How can a small helical protein grip a surface where oily side chains lie among charged ones? It has to cover the hydrocarbon without stranding a charge away from water or a partner. Here the surface is a largely helical patch on a gene transfer agent family protein from Paracoccaceae, and the binder is a 64-residue minibinder. All structures are computer models, and all binding effects are predicted from them rather than measured.

Target sequence: MVNAYRGEVAIDVNGETQVMRLTLGALASLEARLESGSLVALVSRFEEGSFRAADLAVLISAGLGMEEDEVLRAEFGGGPMAAARAAAQLLKVTFALPEAEESQ

Starting binder, the first running best: QSPEEAIRVAELLKRLMEEERELRRELEENAGDSRARRKIRRQLRLVAMLRVASIDYIRDYENQ

Predicted starting complex, target first:
């Protein structure tokens, strides 16, 4: 069950719908693996629309608990742009604030 | 919540505090560049959000 109020975002991976969620622990673990970047810089690139394929792989990996190499080889329903939209949505629901929230 | 996860969150908090200081320095160094300043301020907002979440996480972990 996918619930945006719980920070959950659905994504179709290799023909199966899976649920992404970024806990603070997942974000901290991801940040510990970054050798030359920071979590803040990564999130900033997504907010500006200037993210790269590696950014998508890292974020989706953290959201699913899946290895980055596995993410890079996966087929996403709707293609790379659908994956990018899901990753962007994941960040939005994770960092949502009353003033930064998409008040839809 | 595992002890390993808590250590990683504490390490993230430490890096966030260091990054905040650097971003504030960059903000001062870019006084005449409004585009750079907007980006830096956005990054500082993200740092603030993550710092609050990290402190709350550590506090909750310690109170278990």
């Amino acid at each position: 069950m996918v619930n945006a109020y719980r920070g959950e975002v659905a994504i179709d991976v290799n023909g199966e719908t899976q649920v992404m969620r970024l806990t603070l622990g997942a974000l901290a673990s991801l940040e510990a693996r970054l050798e030359s970047g920071s979590l803040v810089a990564l999130v900033s690139r997504f907010e500006e629309g200037s993210f790269r394929a590696a950014d998508l792989a890292v974020l989706i990996s953290a959201g699913l608990g899946m290895e980055e190499d596995e993410v890079l080889r996966a087929e996403f329903g709707g293609g790379p742009m659908a994956a990018a939209r899901a990753a962007a949505q994941l960040l939005k629901v994770t960092f949502a604030l009353p003033e930064a929230e998409e008040s839809q | 919540q595992s002890p390993e996860e808590a250590i990683r969150v504490a390490e993230l908090l430490k890096r966030l505090m260091e990054e905040e200081r650097e971003l504030r320095r960059e903000l001062e160094e870019n006084a005449g560049d409004s585009r750079a300043r907007r980006k830096i301020r956005r990054q500082l907002r993200l740092v603030a959000m993550l710092r609050v979440a990290s402190i709350d996480y550590i506090r909750d972990y310690e109170n278990q």

Replacements are always in the binder, and residues of the target are labelled as such.

Q: On the binder's first helix, R15 forms a salt bridge with target E31. On its second, Q43 rests against target V40. Does R15Y+Q43E bring about stronger predicted binding than the running best?

A: No, predicted binding weakens sharply, and the starting design stays. The candidate cannot be placed reliably on the target. Tyrosine gives up a charge pair, a plausible cost, though the two effects cannot be separated.

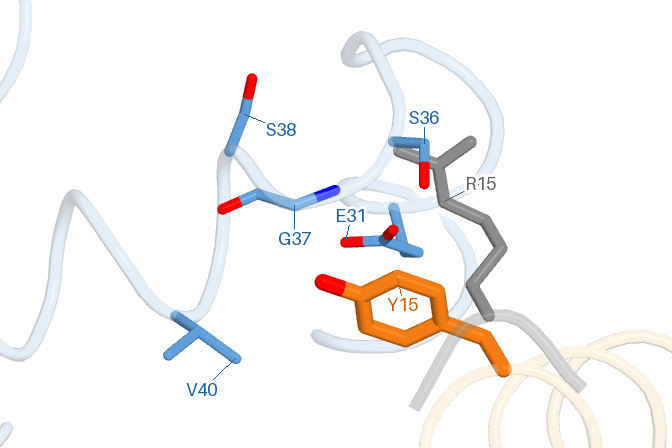
R15Y near target E31, S38 and V40, with the old side chain gray, the new one orange and target residues blue. In every panel, a dashed line is a polar contact in that particular model; a bond that most other predictions lack is treated as absent in the text.

Q: V9 touches target L24, L12 touches target A28 and E31, and L16 grazes target V40. Were the binder to carry V9A+L12I+L16M, how would it fare?

A: Likely far worse, with no dependable binding arrangement, so all are discarded. The side chains remain nonpolar, which suggests that their size and shape matter too.

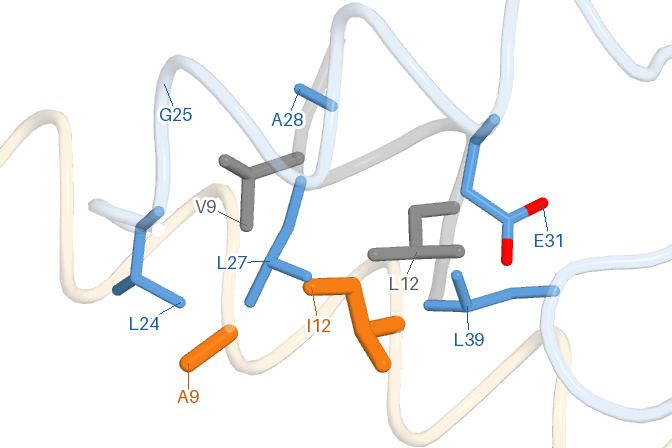
L12I and V9A beside target L24, A28 and E31.

Q: L12 lies against target A28 and E31, while E22 has no lasting target contact. After L12F+E22R, how well does the binder bind?

A: Probably better than before, and both are carried forward. F12 keeps leucine's partners and reaches target L24 and L39, while R22 makes no lasting contact. Binder E19 loses its packing with target V40, and binder L50 with target L39. The broad ring plausibly fills this nonpolar patch more fully, although R22 may contribute.

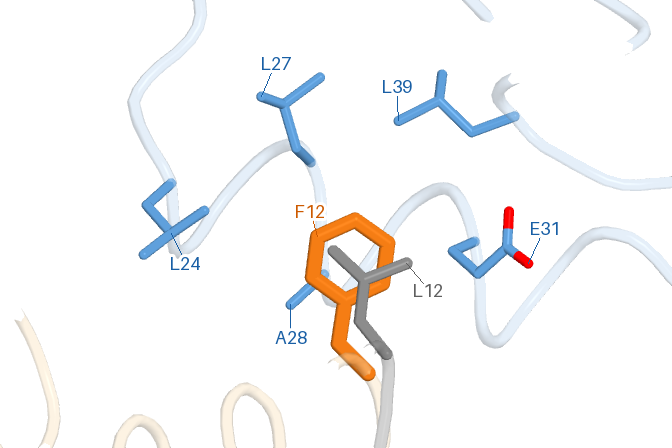
L12F among target L24, L27, A28, E31 and L39.

Q: E19 hydrogen-bonds to target S38. Q43 touches target V40 and hydrogen-bonds to target S44, and L50 meets target F95. What does E19S+Q43N+L50V do to affinity?

A: Predicted affinity falls steeply, and the running best stands. S19 loses steady contact, N43 keeps only target V40, and V50 still meets target F95. Binder L46 also leaves target V40. Every replacement is shorter, so lost reach may be the shared problem.

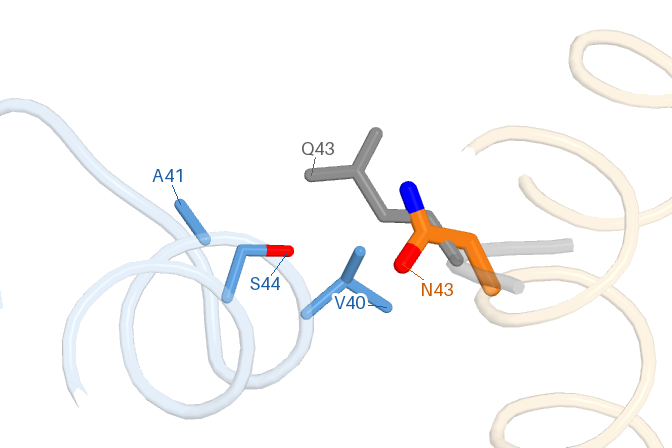
Q43N near target V40, A41 and S44.

Q: E5 touches target G25, R8 hydrogen-bonds to target S29, and L50 sits against target F95. Does E5N+R8N+L50R strengthen predicted binding?

A: No, binding is predicted to be much weaker, and nothing is kept. No trustworthy complex emerges. Arginine would bring a charge into a greasy contact, and asparagine at 8 may fall short of the serine.

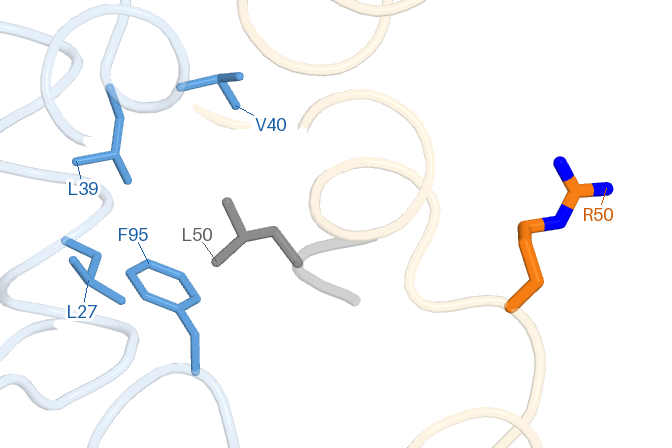
L50R, laid onto the earlier design's pose, near target L39, V40 and F95.

Q: On the second helix, L46 touches target V40, V43 and F95, and V47 touches target V40. How would a binder carrying L46K+V47A fare?

A: Likely better, and this becomes the running best. K46 retains target V43 and F95 and adds a salt bridge to target E47, while A47 only brushes target V40. Binder V9 and R15 lose packing with target L24 and E31, respectively. Lysine seems suited to this boundary, offering a hydrocarbon stem to the oily residues and a charged tip to the acid, but the pair shares the credit.

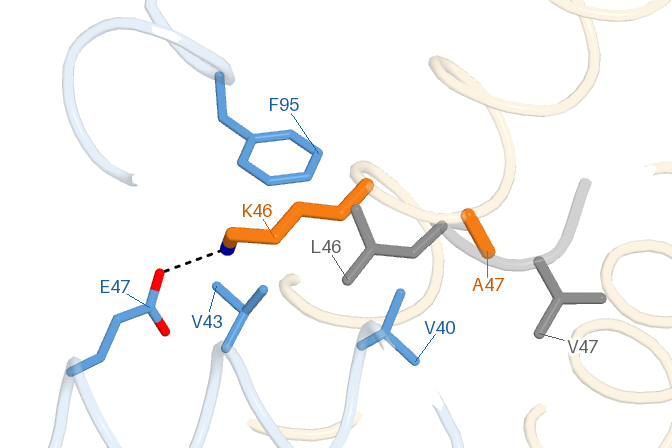
L46K and V47A beside target V40, V43, E47 and F95.

Q: K39 forms a salt bridge with target E48, and Q43 lies on target V40. After K39Q+Q43F, how well does the binder bind?

A: Probably far less well, so both are dropped. The model finds no convincing fit. Glutamine removes a charge pair, and a rigid ring may crowd the space beside target V40 and S44.

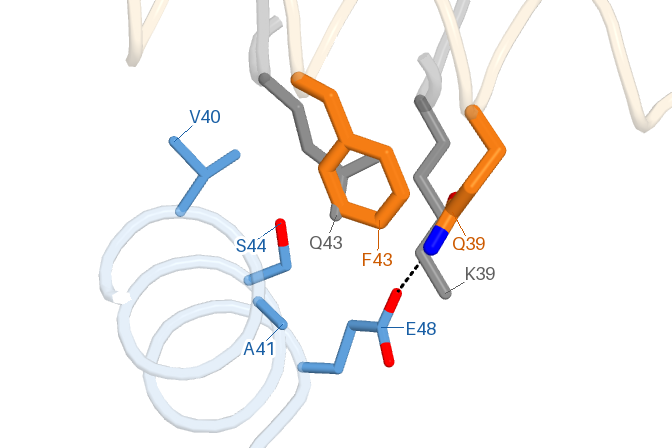
Q43F and K39Q near target V40, S44 and E48.

Q: A47 lightly touches target V40, and D60 has no regular partner on the target. What is the effect of A47K+D60S on affinity?

A: Computed affinity decreases greatly, leaving the running best in place. The binding geometry is uncertain. A long, charged lysine may be unwelcome where valine and alanine fit, though D60S could also affect the binder's own helix.

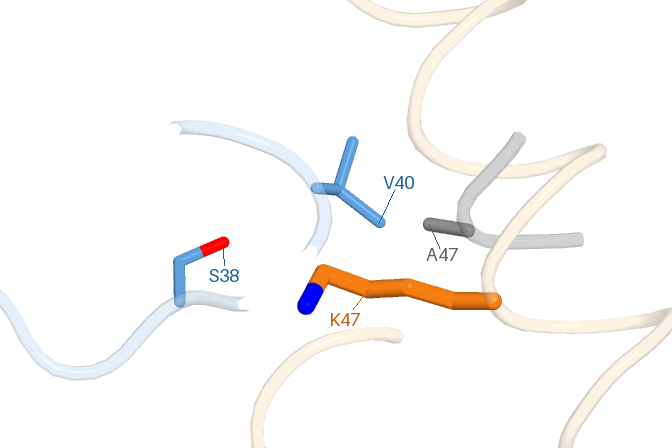
A47K near target S38 and V40.

Q: V9 now only skims target L24, G25 and A28. E11 has no steady target contact, and E19 touches target V40 and hydrogen-bonds to target S38. Does V9I+E11R+E19T bring about stronger predicted binding?

A: Yes, stronger binding is predicted, and all three join the running best. I9 settles against target L24, R11 stays clear, and T19 only grazes target S38 and V40. Binder R15 regains packing with target E31, while binder E5 leaves target G25. Isoleucine's extra carbon may help, as may shedding acids near an acidic surface, but neither is isolated.

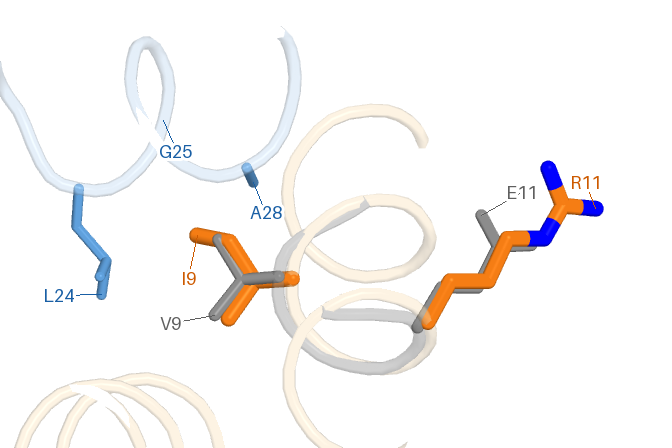
V9I and E11R, with target L24, G25 and A28.

Q: F12 nestles among target L24, L27, A28, E31 and L39. L23 brushes target V40, and L50 meets target F95. Were the binder to carry F12S+L23I+L50Q, how would it fare?

A: Likely far worse, with no credible docking, and it is set aside. Two hydrophobic contacts turn polar at once, probably leaving oily target surface poorly covered.

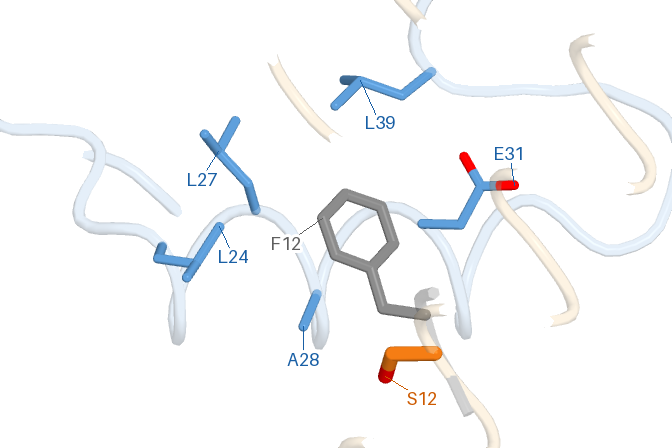
F12S, laid onto the earlier design's pose, among target L24, L27, A28 and L39.

Q: R8 hydrogen-bonds to target S29, R15 leans on target E31, and M49 touches target F95 and L97. After R8V+R15V+M49A, how well does the binder bind?

A: Probably much less well, so none is retained. Its position on the target is unresolved. Valine cannot supply arginine's polar interactions and alanine lacks methionine's reach, so any of the three could be costly.

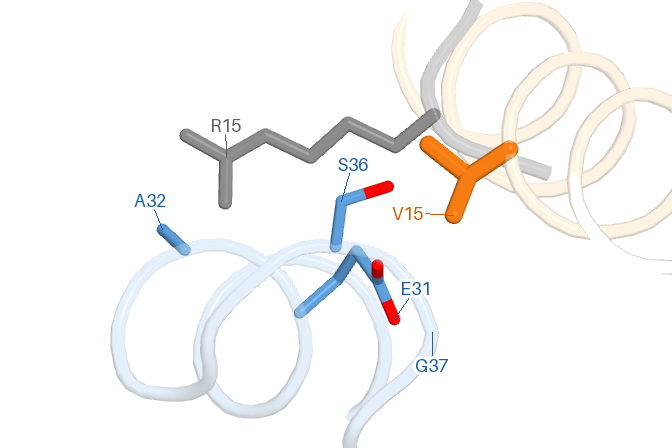
R15V near target E31 and A32.

Q: L23 is in slight contact with target V40, and L50 rests on target F95. How does L23G+L50E affect affinity?

A: Predicted affinity drops heavily, and the running best holds. No reliable complex is modelled. Glycine tends to loosen helices, and glutamate is probably expensive to bury beside an aromatic ring.

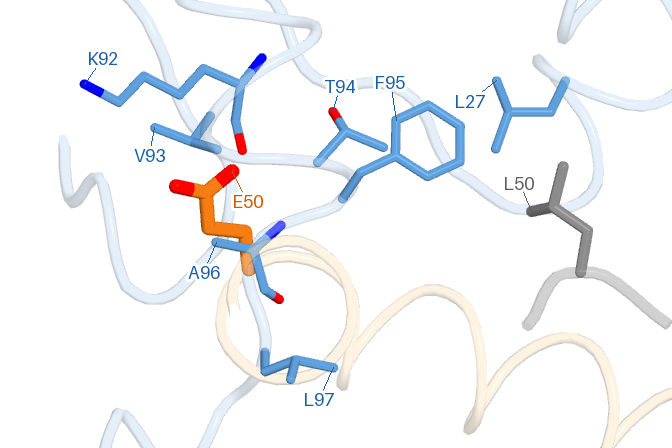
L50E, laid onto the earlier design's pose, near target L27, F95 and L97.

Q: I9 contacts target L24, and R15 contacts target E31. Does I9L+R15Q give stronger predicted binding?

A: No, modelled binding weakens greatly, with no settled placement, and both are discarded. Leucine moves the branch point, and glutamine removes the positive charge beside target E31. Every candidate so far that replaces R15 is predicted to do badly, but always with other changes.

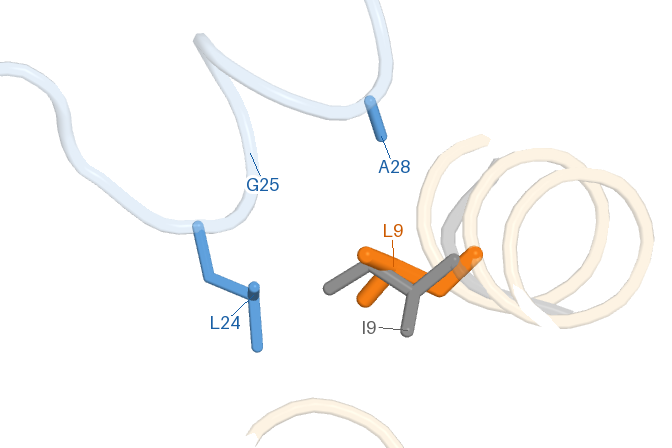
I9L beside target L24, G25 and A28.

Q: I9 touches target L24, K39 pairs with target E48, and Q43 lies against target V40 and S44. How would a binder carrying I9V+K39R+Q43E fare?

A: Likely on par with the running best, which stays. V9 still touches target L24, and E43 keeps glutamine's partners and hydrogen-bonds to target S44. R39 shifts to that serine, while binder R42 takes up a salt bridge with target E48 and binder E5 returns to target G25. These exchanges may balance out. Q43E is tolerable here, which casts more suspicion on R15Y in the first candidate.

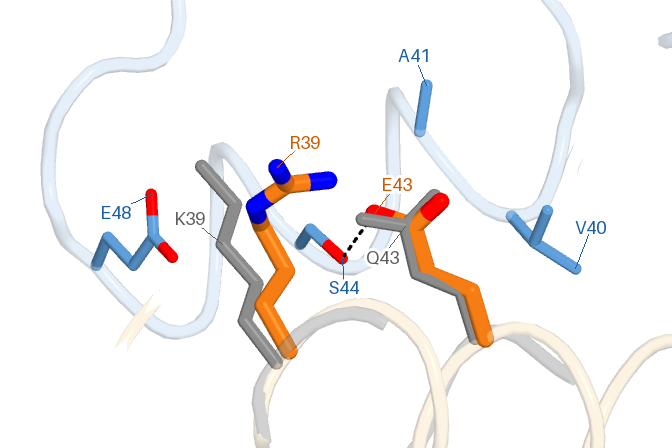
Q43E and K39R near target V40, S44 and E48.

Q: F12 spans the patch from target L24 to L39, and L50 touches target F95. After F12L+L50M, how well does the binder bind?

A: Probably far less well, and neither is kept. No well-defined complex results, although both replacements are hydrophobic. Losing the ring's breadth and leucine's compact branching together may spoil the fit.

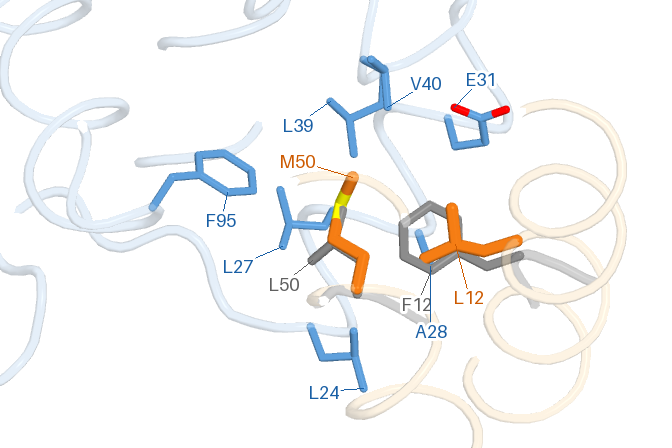
F12L and L50M with target L24, A28, L39 and F95.

Q: F12 covers its nonpolar patch, and Q43 touches target V40 and S44. K46 lies on target V43 and F95 and pairs with target E47. What does F12L+Q43E+K46I do to affinity?

A: Predicted affinity decreases, so the running best remains. L12 reaches only target A28 and E31, and E43 keeps glutamine's partners. I46 touches target V40, V43, S44 and E47 but cannot form a salt bridge, and binder R42 also loses its bridge to target E47. Thinner coverage and lost charge pairs probably outweigh the new packing.

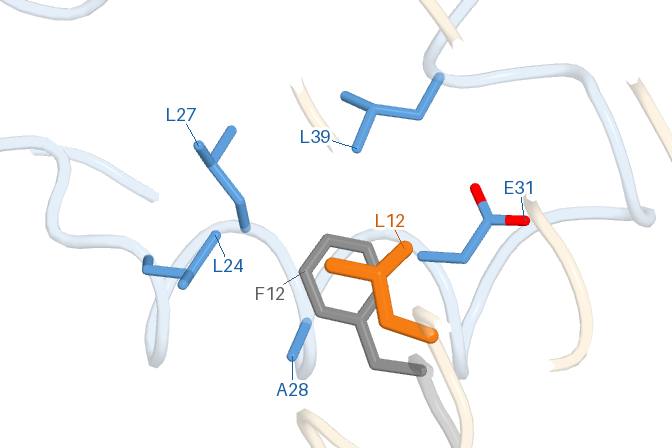
F12L among target L24, L27, A28, E31 and L39.

Q: F12 sits between target L24, L27 and L39, and K39 bridges to target E48. Does F12Q+K39R bring about stronger predicted binding?

A: No, predicted binding is far weaker, with no dependable orientation, and both are dropped. Since K39R appeared in a candidate that held level, the likelier cause is a polar amide among the target's leucines.

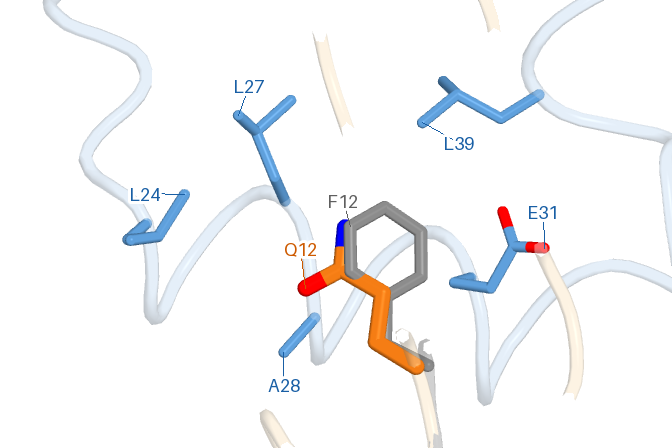
F12Q among target L24, L27, A28 and L39.

Q: T19 skims target S38 and V40, and R22 skims target S38. Were the binder to carry T19E+R22E, restoring both starting residues, how would it fare?

A: Likely worse, so T19 and R22 stay. E19 recovers its hydrogen bond to target S38 but sits close to the like charge of target E31. E22 makes no steady contact, and binder M49 loses target L97. Repulsion may cost more than the hydrogen bond returns.

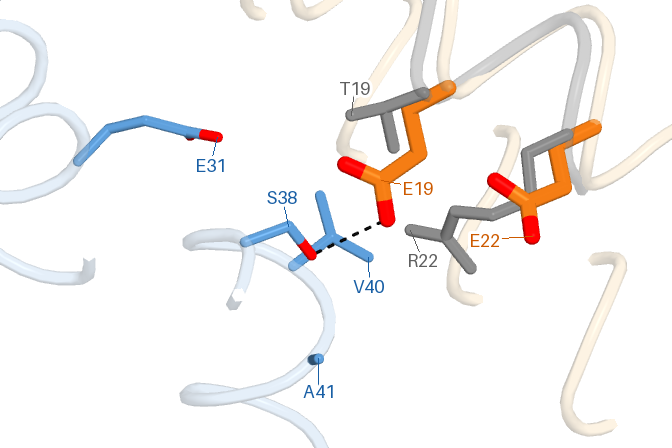
T19E and R22E near target E31, S38 and V40.

Q: F12 contacts target L24, L27, A28, E31 and L39, while L23 just reaches target V40. After F12L+L23M, how well does the binder bind?

A: Probably far less well, and the running best is unchanged. M23 lies more firmly on target V40, but L12 keeps only target A28 and E31. Binder K39 and Q43 lose packing with target E48 and S44, respectively, while binder E5 gains target G25. The missing ring is a likely cost, though the contacts do not explain why the drop exceeds that of F12L+Q43E+K46I.

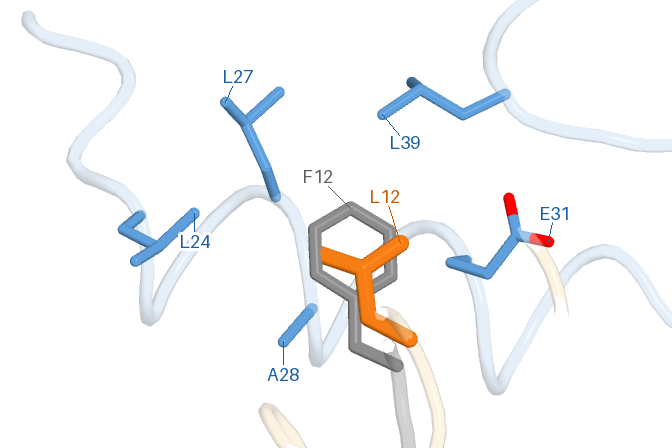
F12L beside target L24, L27, A28, E31 and L39.

The best design overall carries V9I+E11R+L12F+E19T+E22R+L46K+V47A. It is predicted to bind far better than the start, through a confidently modelled interface.

Final binder: QSPEEAIRIARFLKRLMETERRLRRELEENAGDSRARRKIRRQLRKAAMLRVASIDYIRDYENQ

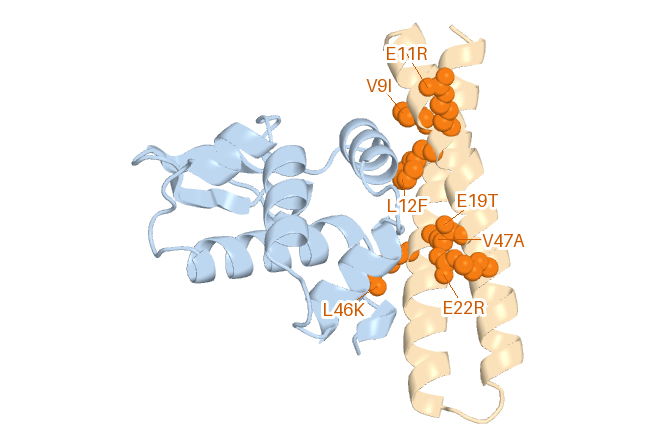
The whole final complex, with the target pale blue, the binder pale orange and side chains that differ from the start as orange spheres.

What does this target want? With the caution that replacements were always tested in groups, the predictions favor a close-fitting hydrophobic center. On the binder's first helix, that means phenylalanine at 12 among target L24, L27, A28 and L39, and isoleucine or valine at 9 against target L24. On the second, it means leucine at 50 and methionine at 49 against target F95, with binder A53 and Y57 covering target L24.

Around that center, the predictions favor long, positive side chains: binder R15 by target E31, K46 and R42 by target E47, K39 by target E48, and R8 hydrogen-bonding to target S29. Position 43 accepts glutamine or, in one combination, glutamate, and 47 suits a small nonpolar residue. The predictions discourage smaller or polar residues at 12, every substitute tried for L50 or R15, lysine at 47, and a pair of acids at 19 and 22.